# Antibody Fv mutations against a Bacillaceae monooxygenase

The target is an antibiotic biosynthesis monooxygenase from Bacillaceae. Its site is mainly helical, and mixes acidic and polar side chains with exposed hydrophobic ones.

Target sequence: MDRFGLFGKLTAKDGYGEQLASILLEASHAMKEVSGCELYVVSAAENEPDAVMVYEVWINEEAHKASLAMEATQNLIMQAKPIIAGMERISTFKPVGGKGL

Starting Fv: VH: DVQLQESGPSLVKPSQTLSLTCSVTGDSVKIYIYSWIRKFPGNRLEYMGYVTYRGNTVYNPSLKSRISITRDTSKNQYYLDLNSVTTEDTATYYCANLVRGYWGQGTLVTVSA VL: DIVLTQSPATLSVTPGNSVSLSCRASQSVEYLLHWYQQKSHESPRLLIKAVRFRESGIPSRFSGSGSGTDFTLSINSVETEDFGMYFCQQSYPQYWTFGGGTKLEIK

This is the structural model for those sequences.
């Protein structure tokens, strides 16, 4: 019952936010094949055209840590690294339930 | 499944505007970056430009004065307009989502008097 | 513009042998270099994204390497279905380009 939730913000270099969002959306489609990933939502930031927000829910923290070694995650990192200006983990949490879970 | 389909005239006269439509099913033009690419006789590919999910465009500098890429998110379609065409614009035109690797079948457009 | 120069323009190979196709960028594209295959009468097919990540369904005999300005697509033990055109494509901000292509043909 110890689901792992995190809310992150990735900021692209000036003018590259939409390319970054597309890369993250492709990663989110790969998450459909990952049973440990329960939710992976990519959002464009409303007032920051180069910021992309990601809301994730995992069956546990170990599943999230294991995902960092996955080819889909490594592909995301390799594509995003040249265009990222910053990354921030805004929050982590323990999801207790809700619509979509 | 994602499908992209080009439609439009196969023959355009010099000096006219070439207008093509890409219809997208199984994916949303409101969400992804969508591109137009053309293949000339002799198998050379030219990237023409793209439109983003915010509606921003990036064009090939050599085409910038005469290209327009637009979209209609309610129809899940995006469009190419290429003004003032010449016979050198004869090519097979593709719509594509290059990030995801999806391409239309391509449509041959011949520019001829 | 970032110019991608592919070499050789044509590569003749006997099936079963291995080949390497070169793509050189006029300036660094870091890892934003992708490989496409186009067979006759077909649309281009994405083979490898971000230098080395094979797309789903792409055989393991295809591999990519390189970074920055020099990139290689390797095909180990070429099969008859591999013949066709190969293009590199860069997605470095802002303007995306294709290479001129390499034609892989039977020797």
């Amino acid at each position: 019952m110890d689901r792992f939730g995190l809310f992150g913000k990735l900021t692209a270099k000036d003018g590259y936010g939409e390319q970054l969002a597309s890369i993250l959306l492709e990663a989110s489609h790969a998450m459909k094949e990952v049973s440990g990933c329960e939710l992976y939502v990519v959002s464009a930031a409303e007032n920051e055209p180069d910021a992309v927000m990601v809301y994730e829910v995992w069956i546990n923290e170990e599943a999230h840590k294991a995902s960092l070694a996955m080819e889909a995650t490594q592909n995301l990192i390799m594509q995003a690294k040249p265009i990222i200006a910053g990354m921030e983990r805004i929050s982590t949490f323990k999801p207790v339930g809700g619509k979509g879970l | 499944d994602v499908q992209l389909q080009e439609s439009g005239p196969s023959l355009v006269k010099p000096s006219q505007t070439l207008s093509l439509t890409c219809s997208v099913t199984g994916d949303s033009v409101k969400i992804y970056i969508y591109s137009w690419i053309r293949k000339f006789p002799g198998n050379r590919l030219e990237y023409m430009g793209y439109v983003t999910y915010r509606g921003n465009t990036v064009y090939n500098p050599s085409l910038k004065s005469r290209i327009s890429i637009t979209r209609d998110t309610s129809k899940n379609q995006y469009y190419l307009d290429l003004n003032s065409v010449t016979t050198e614009d004869t090519a097979t035109y593709y719509c594509a989502n290059l990030v995801r690797g999806y391409w239309g079948q391509g449509t041959l457009v011949t520019v001829s008097a | 513009d970032i110019v991608l120069t592919q070499s050789p323009a044509t590569l003749s190979v006997t099936p079963g042998n291995s080949v390497s196709l070169s793509c050189r960028a006029s300036q660094s594209v870091e890892y934003l270099l992708h490989w496409y295959q186009q067979k006759s009468h077909e649309s281009p097919r994405l083979l490898i994204k971000a230098v080395r990540f094979r797309e789903s369904g792409i055989p393991s005999r295809f591999s990519g390497s390189g970074s920055g300005t020099d990139f290689t697509l390797s095909i180990n033990s070429v099969e008859t279905e591999d013949f066709g055109m190969y293009f590199c494509q860069q997605s470095y901000p802002q303007y995306w380009t294709f290479g001129g292509g390499t034609k892989l043909e039977i020797k």

All structures and effects on binding described here come from computation, not experiment. Binder residues are marked HC (heavy chain) or LC (light chain) and numbered sequentially along each chain. Each variant is made from and compared with the baseline, the best design so far.

Initially, the HC loops cover the target helix from Glu18 to His29. The LC meets target Tyr16, Gln19 and a helical stretch from Glu71 to Ile83.

## HC p.Tyr53Leu/LC p.Glu30Gly/LC p.Gln94Leu

Leucines at HC 53 and LC 94, with glycine at LC 30, give a large predicted loss. In the baseline, HC Tyr53 lies against target Glu18, Ala21 and Ala44, LC Glu30 against target Pro82, and LC Gln94 against target Tyr16. The variant cannot be placed reliably on the target. Removing the aromatic ring or the glutamate side chain may cost packing, but the effects cannot be separated.

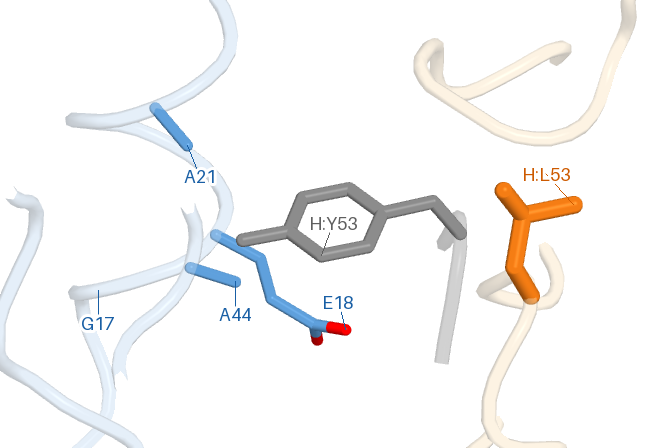
HC p.Tyr53Leu is overlaid on the baseline pose, with the old side chain gray, the new one orange, and target Gly17, Glu18, Ala21 and Ala44 blue. Throughout, dashed lines are the polar contacts of just the one model drawn; the text follows the consensus of the predictions, so the two can differ.

## LC p.Arg54Lys

Replacing LC Arg54 with lysine leaves predicted affinity about the same, and the baseline stands. The exchange preserves positive charge in CDR-L2, and neither residue makes lasting contact with the target.

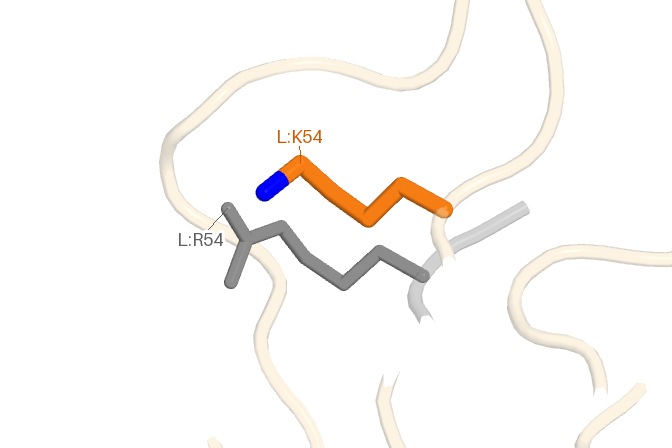
LC p.Arg54Lys is shown with no target residue near enough to draw.

## LC p.Lys49Leu

Leucine in place of LC Lys49 is predicted to weaken binding greatly. This framework lysine rests against target Gln79, and without it no dependable binding mode emerges. Its charge may suit the polar surroundings, which include target Glu26, in a way that a branched hydrocarbon cannot.

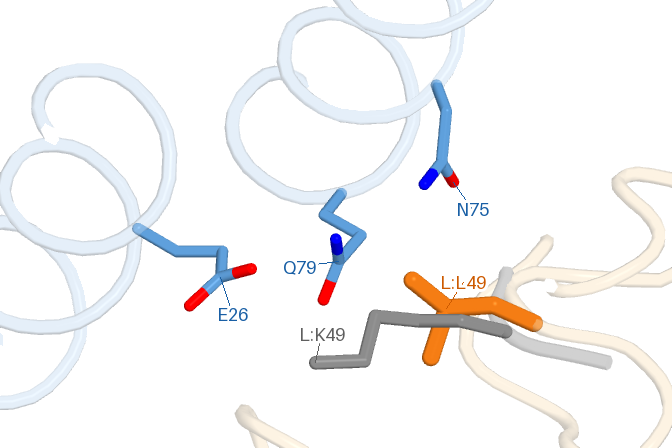
LC p.Lys49Leu appears with target Glu26, Asn75 and Gln79.

## HC p.Arg100Lys

Lysine at HC 100 is computed to be roughly neutral and is not retained. The CDR-H3 arginine leans on target His29, whereas lysine finds no stable partner, suggesting that this contact contributes little in the starting design.

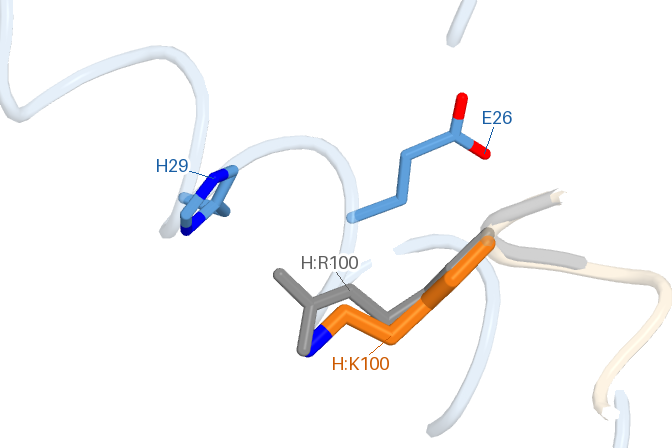
HC p.Arg100Lys is drawn beside target Glu26 and His29.

## HC p.Tyr32Glu/LC p.Glu30Asp/LC p.Tyr92Trp

Combining HC Glu32, LC Asp30 and LC Trp92 produces little predicted change, so the baseline remains. HC Tyr32 contacts target Leu25 and hydrogen-bonds to His29, while glutamate only grazes target Ser22 and Leu25. The shorter LC Asp30 largely withdraws from target Pro82 as the larger LC Trp92 settles against it.

Elsewhere, HC Arg54 loses its salt bridge to target Glu18 but reaches Pro49, and HC Tyr53 leaves target Glu18 and Ala21. Gains and losses plausibly cancel.

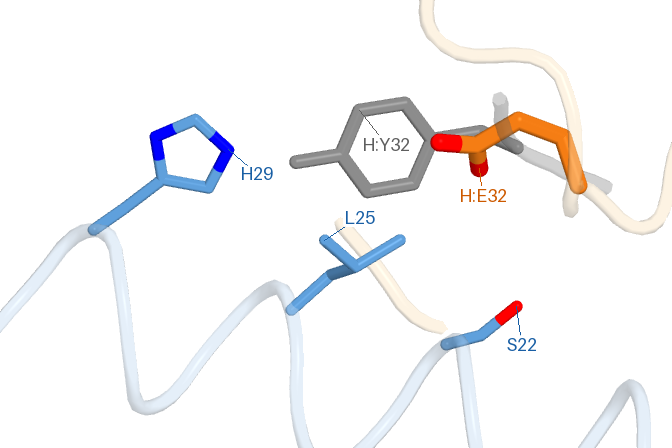
HC p.Tyr32Glu is shown with target Ser22, Leu25 and His29.

## HC p.Thr52Ile/LC p.Tyr31Ile/LC p.Pro93Glu

With isoleucines at HC 52 and LC 31 and glutamate at LC 93, predicted affinity is much lower. In the baseline, HC Thr52 hydrogen-bonds to target Glu18, LC Tyr31 covers target Met78, and LC Pro93 meets target Tyr16 and Ile83. The variant's placement is uncertain. Loss of the hydroxyl, loss of the aromatic ring and a new charge beside hydrophobic residues are all possible causes.

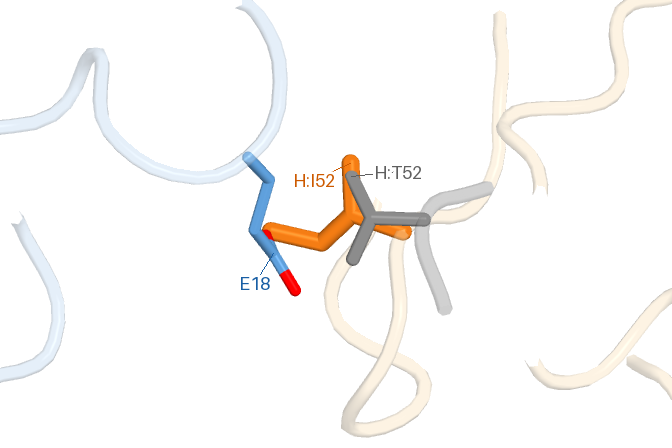
HC p.Thr52Ile is superimposed on the baseline pose beside target Glu18.

## LC p.Pro93Gly

Glycine at LC 93 is predicted to improve binding, and this variant becomes the baseline. Proline's packing against target Tyr16 and Ile83 gives way to marginal contact with Tyr16 and Gln19. However, neighboring LC Tyr92 gains a backbone hydrogen bond to target Tyr16. Releasing proline's constraint probably lets CDR-L3 adjust to form it.

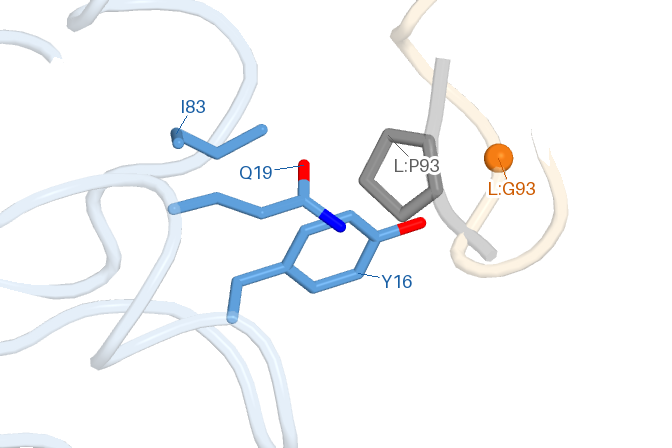
LC p.Pro93Gly appears with target Tyr16, Gln19 and Ile83.

## HC p.Tyr32Asp/LC p.Tyr31Trp/LC p.Gln94Leu

Introducing HC Asp32, LC Trp31 and LC Leu94 is computed to be favorable, and all three are carried forward. HC Asp32 trades tyrosine's contacts with target Leu25 and His29 for a hydrogen bond to Ser22. The broader ring of LC Trp31 keeps target Met78 and extends to Pro82. LC Leu94 gives up glutamine's hydrogen bond to the target Asp14 backbone, but lies against Gly15 as well as Tyr16.

HC Ile33 also gains contact with target Ser22, and HC Arg100 with target Glu26. No single mutation can be credited, although LC Leu94, present in the first variant too, is evidently tolerated here.

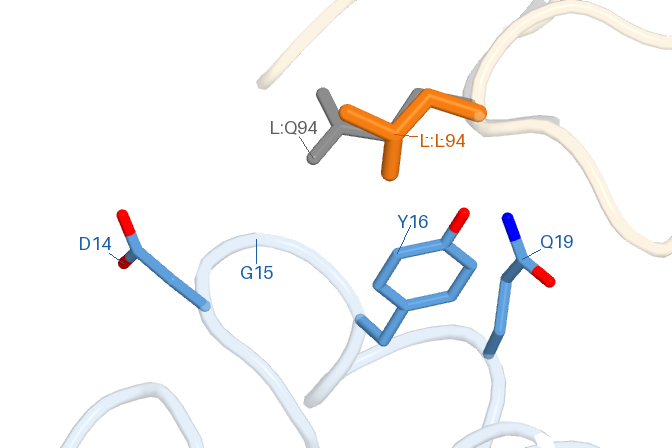
LC p.Gln94Leu is drawn with target Asp14, Gly15, Tyr16 and Gln19.

## HC p.Ile31Val/LC p.Ser91Ile/LC p.Gly93Asp

Together, HC Val31, LC Ile91 and LC Asp93 are predicted to impair binding. The smaller valine scarcely reaches target Leu25, which HC Ile31 contacts well. LC Asp93 stays as peripheral as glycine, while HC Ile33 loses target Gln19 and LC Leu94 loses target Gly15. A backbone hydrogen bond from LC Ile91 to target Gln19 and a salt bridge from LC Lys49 to target Glu26 appear, but seemingly do not offset the lost packing.

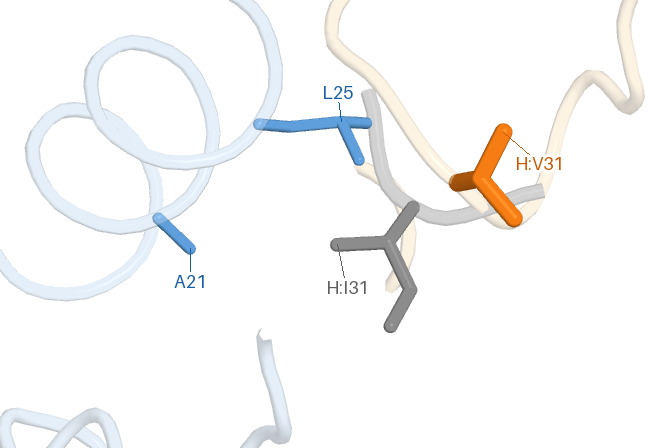
HC p.Ile31Val is shown beside target Ala21 and Leu25.

## HC p.Tyr50Phe

With phenylalanine at HC 50, predicted affinity is essentially unchanged, and tyrosine stays. Both rings only brush target Gln19, so the hydroxyl seems dispensable in this baseline.

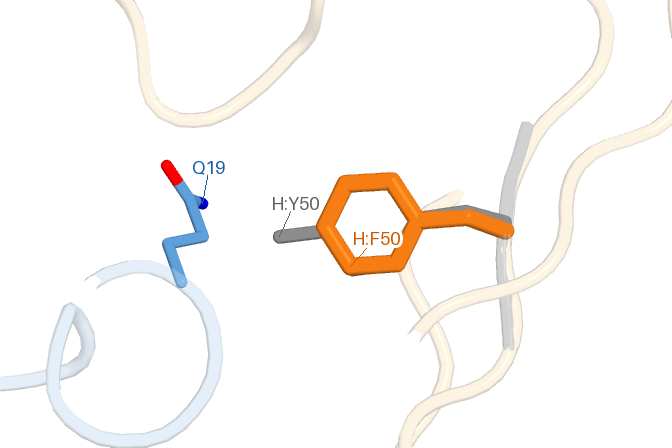
HC p.Tyr50Phe appears next to target Gln19.

## HC p.Thr52Ser

Serine at HC 52 is predicted to strengthen binding and joins the baseline. Like threonine, it sits against target Glu18 and hydrogen-bonds to it. HC Asn56 now also packs against Glu18, and HC Asp32 against target Ser22 and Leu25. Meanwhile, HC Arg54 loses its backbone hydrogen bond to target Glu18, and HC Ile33 leaves target Gln19. Removing a methyl group while keeping the hydroxyl may let the loops fit the helix more closely.

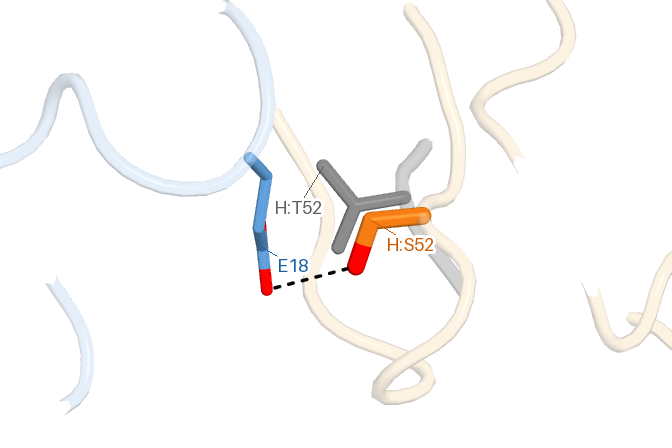
HC p.Thr52Ser is drawn with target Glu18.

## HC p.Asp32Tyr/LC p.Glu30Asp/LC p.Gly93Pro

Restoring HC Tyr32 and LC Pro93 while shortening LC Glu30 to aspartate is computed to be strongly unfavorable. Tyrosine hydrogen-bonds to target His29 instead of Ser22, and HC Arg100 loses its own bond to His29. LC Asp30 and Pro93 keep their predecessors' contacts, yet LC Trp31 separates from target Pro82 and HC Ile33 from target Ser22. The result is consistent with the earlier predicted gains involving HC Asp32 and LC Gly93, without isolating either.

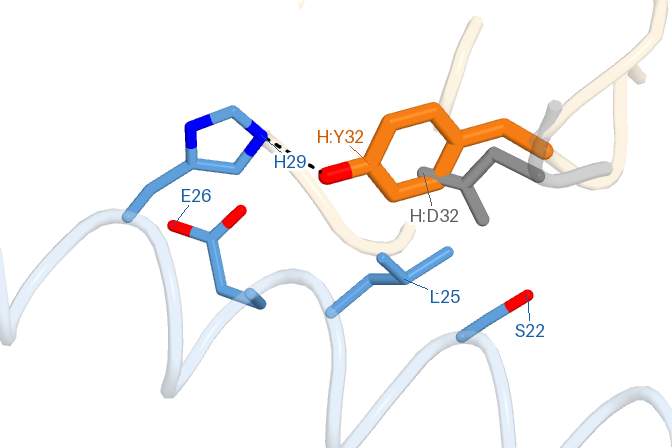
HC p.Asp32Tyr is shown with target Ser22, Leu25, Glu26 and His29.

## HC p.Asp32Tyr/HC p.Tyr53His/LC p.Trp96Ile

For the variant carrying HC Tyr32, HC His53 and LC Ile96, predicted affinity is lower. Histidine does not maintain the contacts of HC Tyr53 with target Glu18, Ala21 and Ala44. HC Tyr32 partly takes over that surface, hydrogen-bonding to target Glu18 rather than Ser22. LC Ile96 loses both the packing and the hydrogen bond that tryptophan makes with target Gln19. The smaller side chains may simply lack the necessary reach.

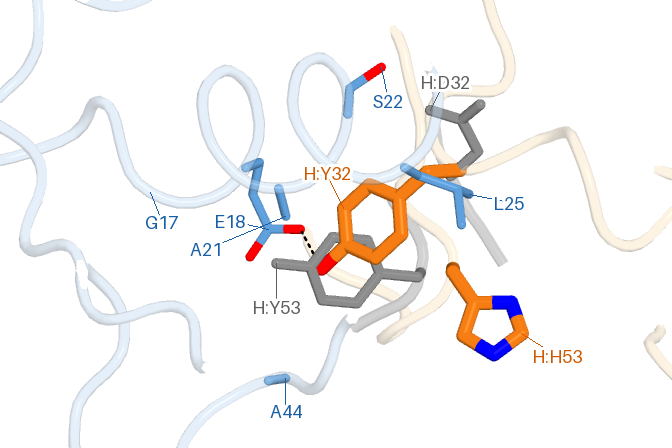
HC p.Asp32Tyr/HC p.Tyr53His appears with target Glu18, Ala21, Ser22, Leu25 and Ala44.

## HC p.Tyr50Gly

Glycine at HC 50 brings a predicted loss. Tyrosine only skims target Glu18 and Gln19, and glycine has no persistent contact. Effects spread further: HC Asp32 loses packing with target Ser22, HC Val99 leaves target Glu26, and a backbone hydrogen bond to target Gln19 passes from LC Leu94 to LC Ser91. Since phenylalanine is tolerated, the ring probably supports the surrounding loops.

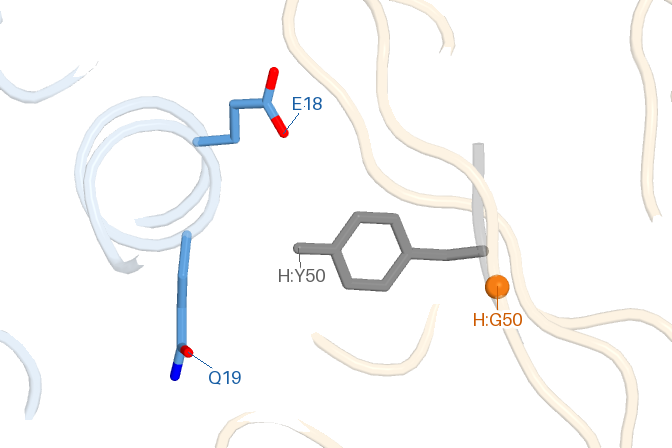
HC p.Tyr50Gly is drawn beside target Glu18 and Gln19.

## HC p.Tyr34Trp/HC p.Val58Leu/HC p.Val99Ile

The larger HC Trp34, Leu58 and Ile99 yield a predicted gain and are kept. HC Ile99 preserves valine's contacts with target Ser22 and Glu26 and adds the hydrophobic Ile23. HC Leu58 just reaches target Gln19, while HC 34 has no sustained target contact before or after. At target Glu18, HC Ile33 and Tyr50 gain packing as HC Arg54 loses it, and Tyr50 adds a hydrogen bond. Both direct contact and repacking within the binder may contribute.

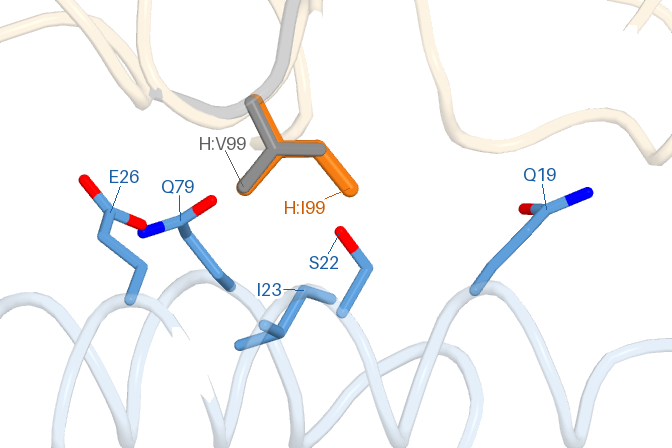
HC p.Val99Ile is shown with target Gln19, Ser22, Ile23, Glu26 and Gln79.

## Final design

This last variant is the best overall, with much higher predicted affinity than the starting Fv and a confidently modelled interface. It carries HC p.Tyr32Asp/p.Tyr34Trp/p.Thr52Ser/p.Val58Leu/p.Val99Ile and LC p.Tyr31Trp/p.Pro93Gly/p.Gln94Leu.

Final Fv: VH: DVQLQESGPSLVKPSQTLSLTCSVTGDSVKIDIWSWIRKFPGNRLEYMGYVSYRGNTLYNPSLKSRISITRDTSKNQYYLDLNSVTTEDTATYYCANLIRGYWGQGTLVTVSA VL: DIVLTQSPATLSVTPGNSVSLSCRASQSVEWLLHWYQQKSHESPRLLIKAVRFRESGIPSRFSGSGSGTDFTLSINSVETEDFGMYFCQQSYGLYWTFGGGTKLEIK

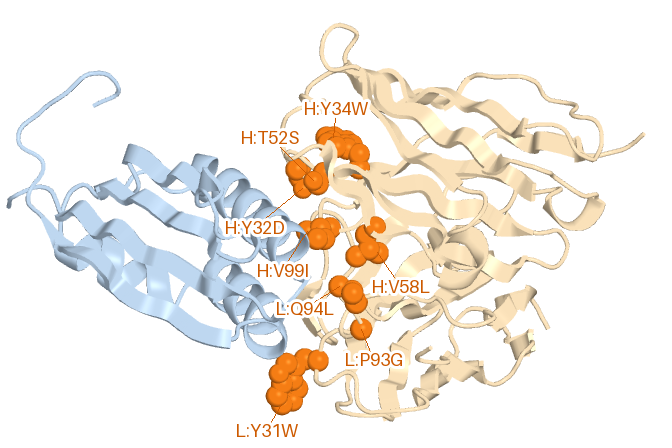
The final complex shows the target in pale blue, the binder in pale orange and the mutated side chains as orange spheres.

## What the predictions favor

Around target Glu18, the predictions favor hydrogen-bond donors: HC Ser52, Asn56 and Tyr50, with the HC Tyr53 ring alongside. Further along the helix, the preferred combinations pair a short acceptor, HC Asp32, with target Ser22, and place aliphatic HC Ile31 and Ile99 on target Leu25 and Ile23. Basic LC Lys49 and HC Arg100 meet target Glu26.

On the other helical stretch, aromatic LC Trp31 and Phe53 cover target Met78 and its neighbors. In CDR-L3, flexible LC Gly93 and hydrophobic LC Leu94 suit the region around target Tyr16, while LC Trp96 engages target Gln19.

Single mutations argue against leucine at LC 49, glycine at HC 50 and proline at LC 93. Combined mutations suggest, less firmly, avoiding tyrosine at HC 32, loss of the HC 52 hydroxyl, and smaller side chains at HC 31, HC 53 and LC 96.